The target is a cysteine-rich CPCC domain-containing protein from Bacillales. Its site is built mostly from loops, with exposed hydrophobic side chains flanked by charged ones.

Target sequence: MKREKCPCCGFPTIEERGIFDICELCYWEDDGQDDPNANEVWGGPNGNYSLTEARKNFKEHLIMYRDRRNIEK

The starting design, an 85-residue helical minibinder: SMRSILLRRAEELYDNLASLIAKSEDDEDTNILTDMLIMANAFIMKLKGIPLPESSAGEMVKAMSYGDIEEMIDKMEKKADEIAQ

The predicted pose of the binder on its target:
Amino acid sequence: MKREKCPCCGFPTIEERGIFDICELCYWEDDGQDDPNANEVWGGPNGNYSLTEARKNFKEHLIMYRDRRNIEK
Amino acid sequence: SMRSILLRRAEELYDNLASLIAKSEDDEDTNILTDMLIMANAFIMKLKGIPLPESSAGEMVKAMSYGDIEEMIDKMEKKADEIAQ
């Protein structure tokens, strides 16, 4: 079965877009947000993170969210 | 140190896996490579002291010794080489 790319990390970690699959690499929960809306905060399972911010966090911290323990260590 | 050696190995494995995933044309191979990428990433997080998430990979890696990690890296390197053939 061909997996689909997570919109946050870009790797083929989810089975279907937009059905709240959790990316096992970056932990973005795919609510269907994508580039047209990447700067918006949708407030669902991803909390206060926009897709744009989640992408930045993955690049910097290996996960979509920011955790004080990740930054201060 | 063992931690520093394993971290470098895990990072090299991650980069190799990412490259192989980008080139892969077989869905089964791509899935295997991606699962290994997830595990390599969890090793990197552990070795850097980044808190592991509550996932299957994260829970498994929390329980692993450095010897366990080294053995798994060996296995994943061999599997990646086989797929790259």

At the outset, binder helix 1 leaned on target F11 and P12. Helix 2 ran from the target's N-terminus across its L25 to its L62, and the following loop met target Y27. All structures and binding effects here, however reasonable they look, were computed rather than measured. Each variant was made from the working design, the best up to that point, and compared with it.

## Variant 1

D35S+P53V was inferior by the score. In helix 2, D35 had formed a salt bridge with target R3, which the short, neutral serine could not replace. Valine preserved the loop's contact with target Y27, so the lost charge pair seemed the likelier cause.

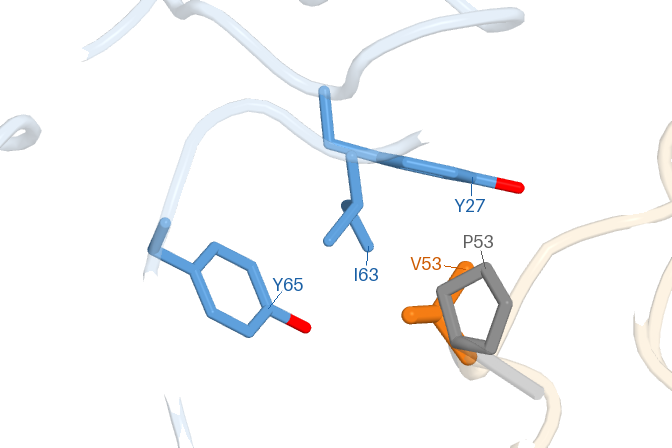
P53V beside target Y27, I63 and Y65, with the old side chain gray, the new one orange and target residues blue. These views use one predicted model apiece and draw its polar contacts as dashes; the text follows the consensus of the predictions, so the two can differ.

## Variant 2

L37D+P53F made predicted binding far weaker. In helix 2, L37 had rested on target F11 and L25, and P53 on target Y27. The variant could not be placed reliably, so its contacts were unknown, but burying a carboxylate against hydrophobic side chains would probably be costly.

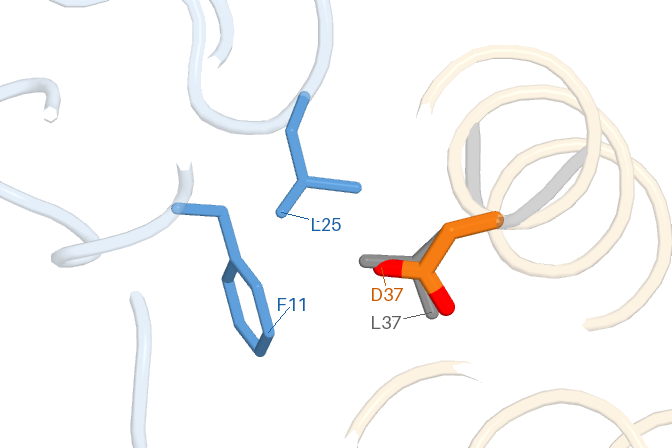
L37D near target F11 and L25, with the variant laid onto the earlier pose.

## Variant 3

L37D+I38K was predicted to be very harmful. L37 and I38 had together covered target F11, E24 and L25, and no trustworthy pose emerged without them. Lysine might in principle pair with target E24, but the hydrophobic middle of helix 2 apparently could not accommodate these charges.

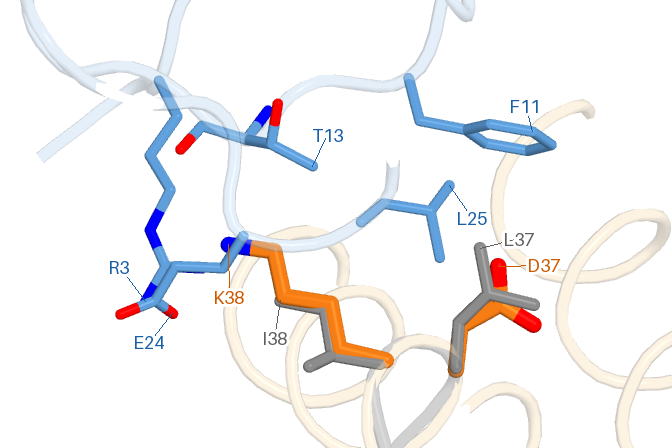
L37D+I38K overlaid on the earlier pose, among target R3, F11, T13, E24 and L25.

## Variant 4

Predicted binding was weaker with A18G+L37I+I38P+I44V. Glycine in helix 1 nearly lost target F11, and valine in helix 2 only grazed target L62. I37 retained leucine's partners, while P38 kept target E24 but gave up target L25. Besides thinning the interface, glycine and proline may have destabilized their helices.

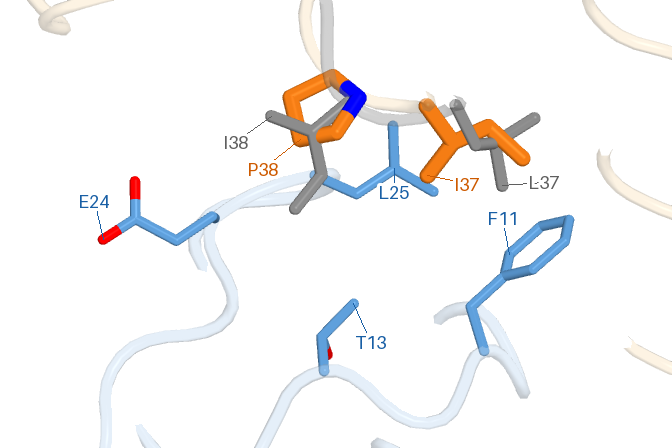
L37I and I38P with target F11, T13, E24 and L25.

## Variant 5

By the score, I21H+D27E+M45W+P53Q was far inferior. H21 in helix 1 lost target P12, E27 in helix 2 lost target M1, and W45 exchanged target L62 for I63. Q53 still met target Y27. The unchanged A18 and L37 also lost hydrophobic contacts, suggesting a poorer overall fit that could not be pinned on one change.

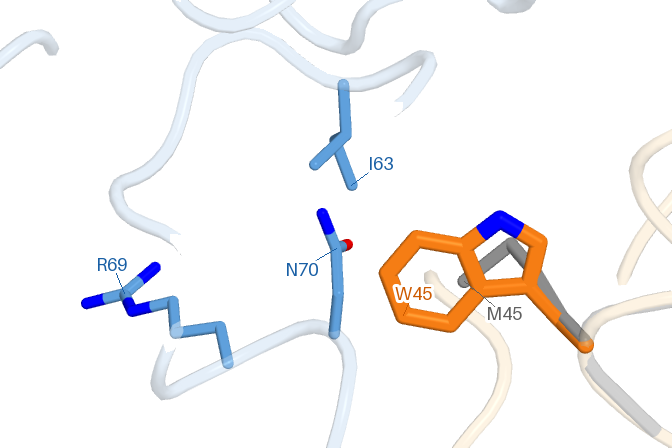
M45W near target I63, R69 and N70, with the old binder laid onto the new pose.

## Variant 6

I50E+A57N was superior by the score and became the working design. Loop residue I50 had lain against target N70, whereas glutamate just brushed target R66. Position 57, in helix 3, had no lasting contact before or after. Nearby, binder E54 gained a salt bridge with target R68. A more acidic loop plausibly suited this basic stretch, though neither change was tested alone.

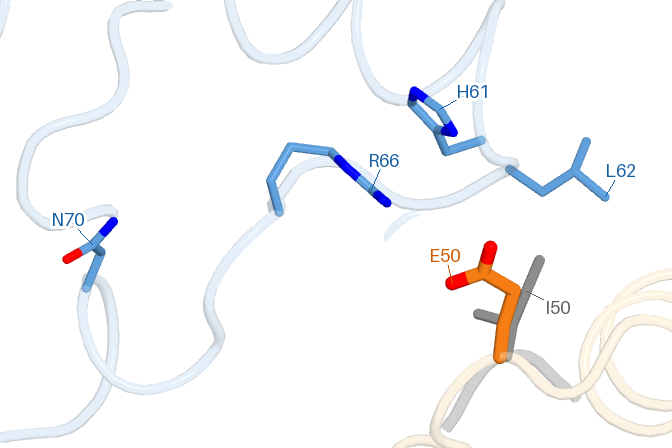
I50E with target H61, L62, R66 and N70.

## Variant 7

N31E+D35A weakened predicted binding. N31 in helix 2 had hydrogen-bonded to target R3 and the backbone of target M1. E31 took over the salt bridge to that arginine, which A35 could no longer make, but asparagine's hydrogen bonds were gone. Moving the charge by a helical turn apparently did not replace the original network.

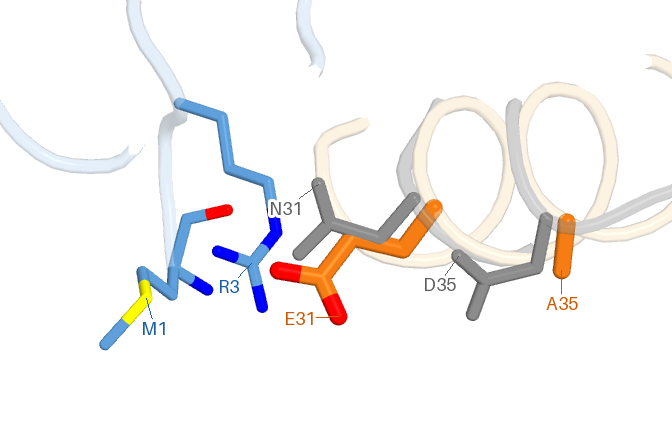
N31E+D35A beside target M1 and R3.

## Variant 8

With I21F+E50M, predicted binding was much weaker. F21 still touched target F11 and P12, but the binder shifted and its A18 came off target F11. M50 skimmed target H61 instead of R66. The ring may have been too bulky for helix 1, and removing the loop's charge may have added to the cost.

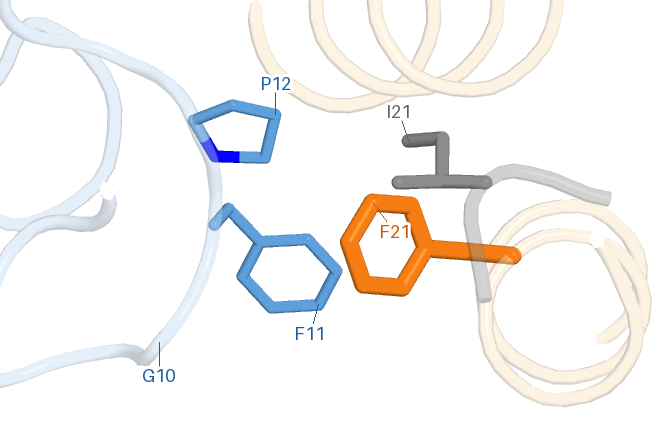
I21F against target G10, F11 and P12.

## Variant 9

Y14M+I38M came out far inferior by the score. In helix 1, Y14 had lightly touched target F11, L25 and F58; methionine grazed only the leucine. M38 added target T13 to isoleucine's partners, but the pose moved, separating I44 from target L62 and M45 from target I63. The local gain seemingly came at the expense of the far end of helix 2.

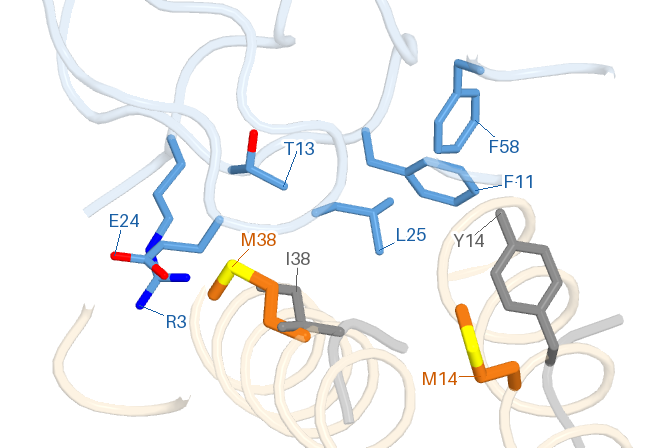
Y14M+I38M among target R3, F11, T13, E24, L25 and F58.

## Variant 10

I38Y+P53Y was predicted to be strongly harmful. I38 had fitted against target E24 and L25, and P53 against target Y27. Those spaces may have been too tight for tyrosines, but without a dependable pose the contacts could not settle it.

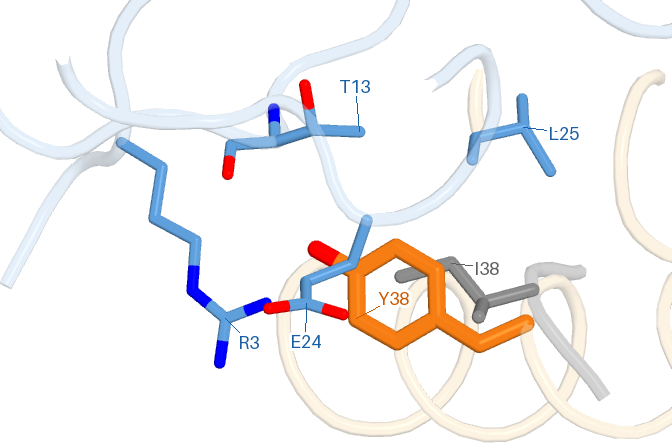
I38Y with target R3, T13, E24 and L25.

## Variant 11

T30F+L52Q gave far weaker predicted binding. In helix 2, F30 kept threonine's contact with target P12 and added target K2, but neighbouring N31 lost a hydrogen bond and its packing with target R3. In the loop, Q52 dropped a faint contact with target R68. The new ring may have disturbed the polar network beside it.

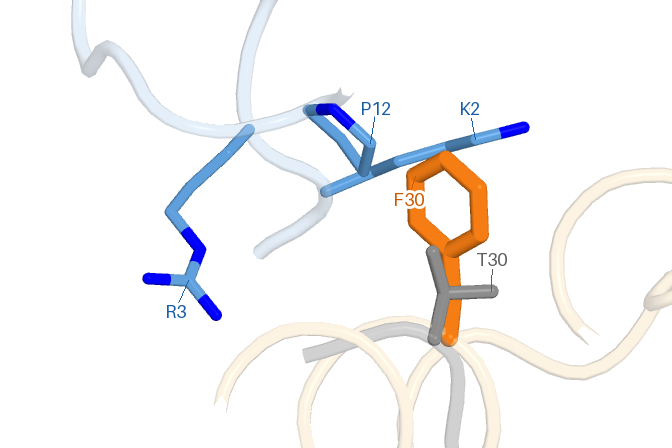
T30F near target K2, R3 and P12.

## Variant 12

I21Y+D27Y+E54D+S55F was inferior to the working design by the score. Y21 held target F11 and P12, but A18 lost its contact, as it had alongside F21. The binder's new Y27 kept target K2 without M1, and the shorter D54 lost the bridge to target R68. F55 lay against target I22 and Y27 but sacrificed serine's hydrogen bond. Extra aromatic surface apparently did not repay these losses.

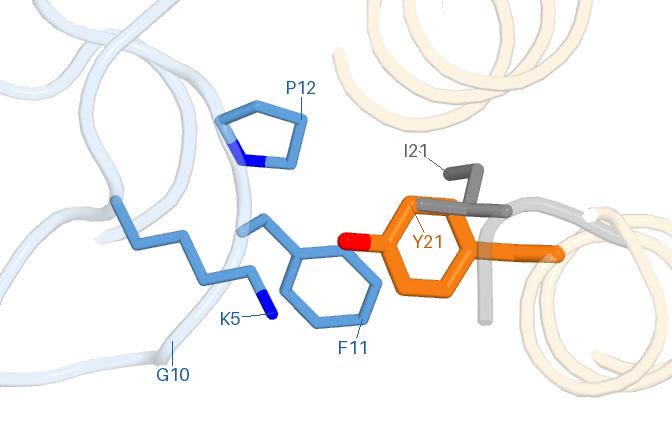
I21Y beside target K5, G10, F11 and P12.

## Variant 13

Predicted binding became much weaker with D35V+N41Q+I44R+L52Y. V35 gave up the salt bridge to target R3, and Y52 lost a light touch on target R68. In helix 2, Q41 kept target L25 and gained packing and a backbone hydrogen bond at target L62. R44 stayed on that same L62, bringing charge to a hydrophobic spot. That charge and the broken bridge were both plausible liabilities.

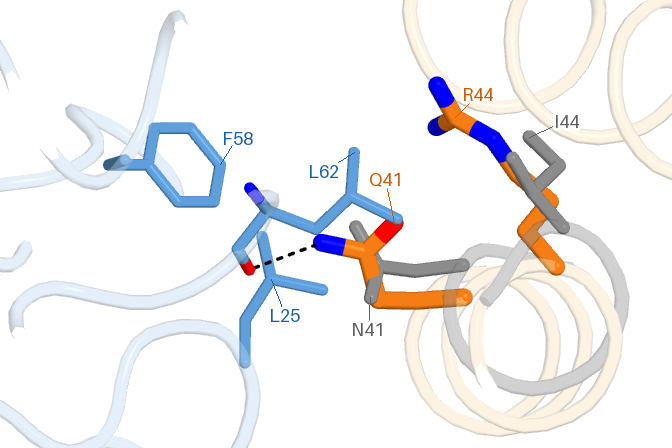
N41Q and I44R with target L25, F58 and L62.

## Variant 14

Y14W+L37F was predicted to be helpful, and both changes were carried forward. W14 lightly touched target F58 and L62, where tyrosine had brushed target F11, L25 and F58. F37 kept leucine's partners. Elsewhere, N41 settled against target L62 and E50 formed a salt bridge with target R66, so the benefit may have been indirect.

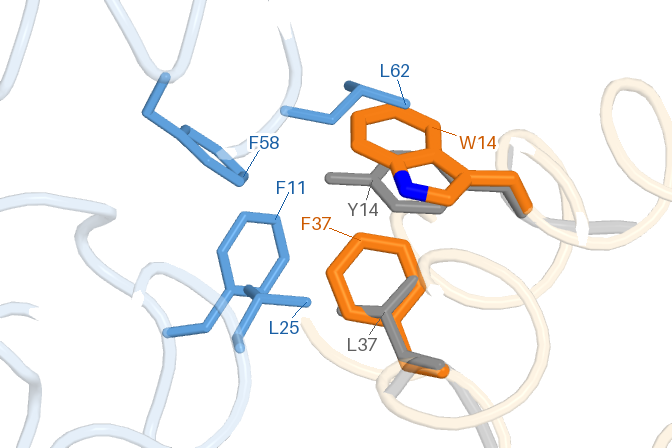
Y14W+L37F among target F11, L25, F58 and L62.

## Variant 15

N41I+I44Y proved far inferior by the score. N41 had contacted target L25 and L62 and hydrogen-bonded to the latter's backbone; isoleucine, lacking a polar side chain, merely grazed target L25. Y44 moved from target L62 to Y65, and M45 lost target L62 and I63. This end of helix 2 appeared to have lost its footing.

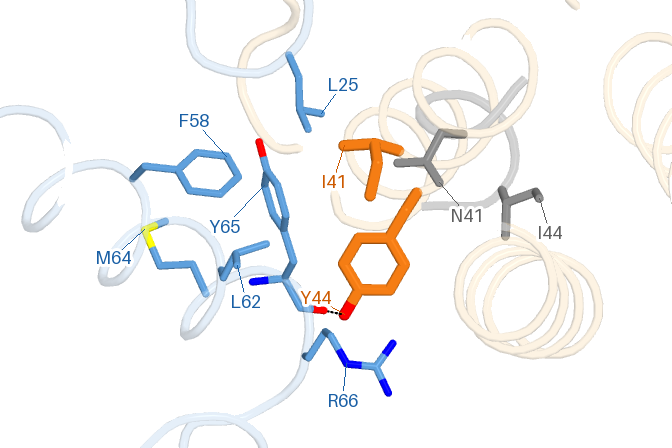
N41I+I44Y near target L25, F58, L62, M64, Y65 and R66.

## Variant 16

N31D+E54Y was predicted to be very harmful. D31 made a salt bridge and a backbone hydrogen bond with target R3 but lost the bond to target M1, perhaps because aspartate lacks asparagine's side-chain donor. Y54 left target R68, and the loop also lost E50's bridge to target R66 and P53's contact with target I63. Either region could have been responsible.

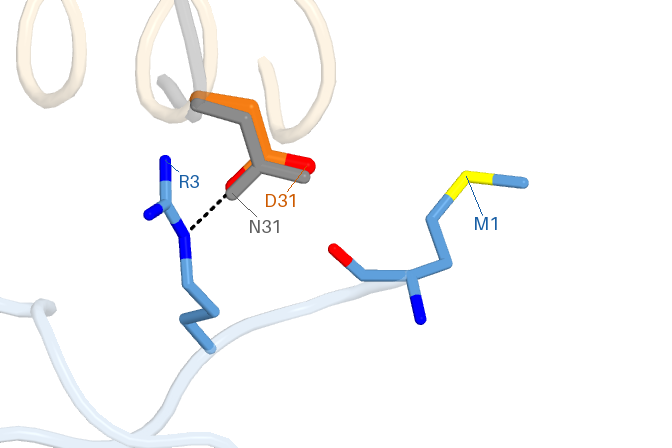
N31D beside target M1 and R3.

## Variant 17

T34V+F37L strengthened predicted binding and gave the next working design. In helix 2, valine replaced threonine's hydroxyl with a methyl and reached target T13 as well as P12. Position 37 returned to leucine, still on target F11 and L25. W14 now sat against target F11 and F58, and N41 gained a hydrogen bond to the backbone of target L25. The smaller leucine may have made room for the tryptophan.

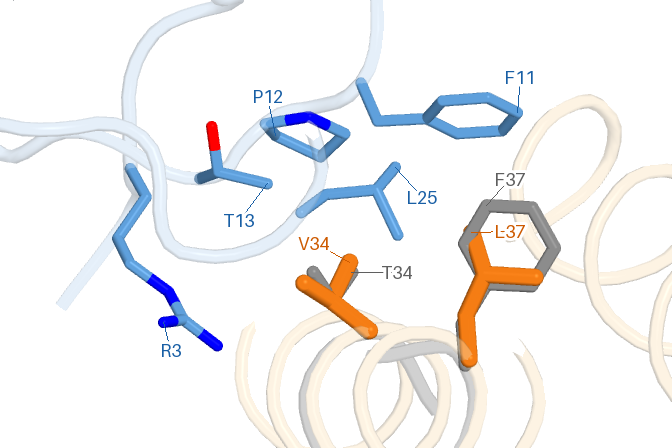
T34V+F37L with target R3, F11, P12, T13 and L25.

## Variant 18

I5Y+E28D+A42L+E54G was superior by the score, and the whole set was kept. Positions 5 and 42 made no steady target contact before or after, D28 came just within reach of target M1, and G54 retained only a trace of glutamate's contact with target R68. Binder S55 gained packing against target Y27, but the contacts did little to explain the improvement.

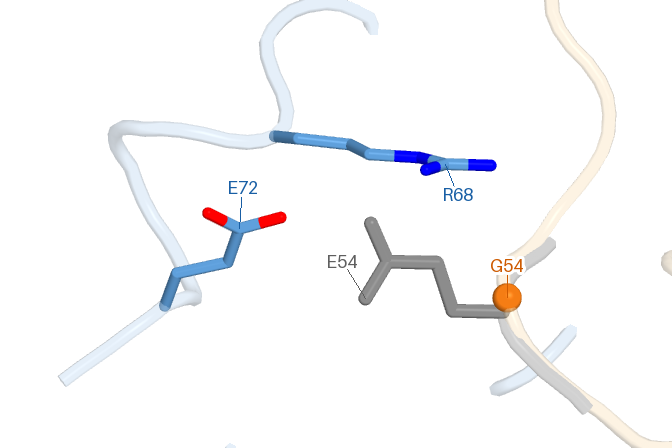
E54G near target R68 and E72.

## Variant 19

L37I+N41T left predicted binding far weaker, and the working design stood. I37 held target F11 but lost L25. T41 still touched target L25 and L62, without asparagine's hydrogen bonds to their backbones, and W14 came away from target F58. Since I37 had kept its partners in variant 4, the missing hydrogen bonds seemed the stronger suspect, though the changes were not separated.

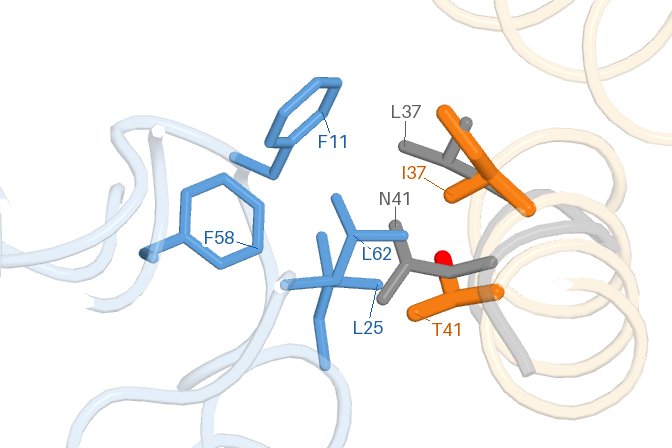
L37I+N41T among target F11, L25, F58 and L62.

## The resulting design

Variant 18 was the best overall, with far stronger predicted binding than the start. It carried I5Y+Y14W+E28D+T34V+A42L+I50E+E54G+A57N.

Final sequence: SMRSYLLRRAEELWDNLASLIAKSEDDDDTNILVDMLIMANLFIMKLKGEPLPGSSNGEMVKAMSYGDIEEMIDKMEKKADEIAQ

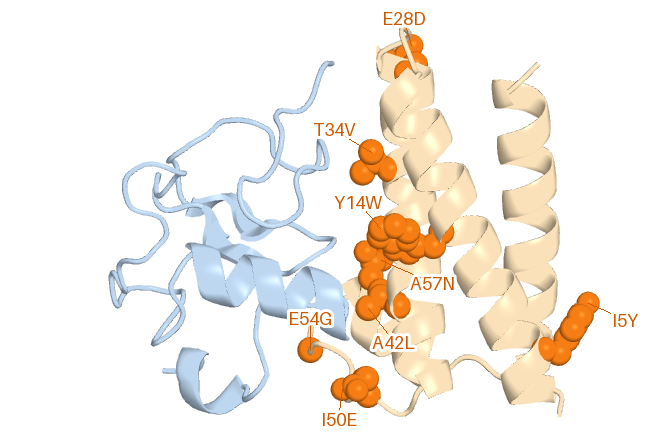
The final complex, with the target pale blue, the binder pale orange and side chains that differ from the start as orange spheres.

## What the target wants

The predictions favored a closely fitted hydrophobic centre. Binder W14, A18, I21, V34, L37 and I38 covered the surface formed by target F11, P12, T13, L25 and F58, while I44 and M45 covered the patch at target L62 and I63. Most were aliphatic side chains of modest size, with a large aromatic accommodated at 14.

Around that centre, they favored specific polar partners: N31 and D35 at the target's N-terminus and R3, N41 bonding to the backbones of target L25 and L62, and E50 facing target R66. P53 and S55 held the loop against target Y27, whereas glutamate at binder position 54 was dispensable.

The predictions argued against charge at binder positions 37, 38 and 44, aromatic bulk at 21, 30, 38 and 53, helix-breaking residues within the interface helices, and replacing N31, D35 or N41. Because every variant combined changes, these preferences remain inferences about predicted binding.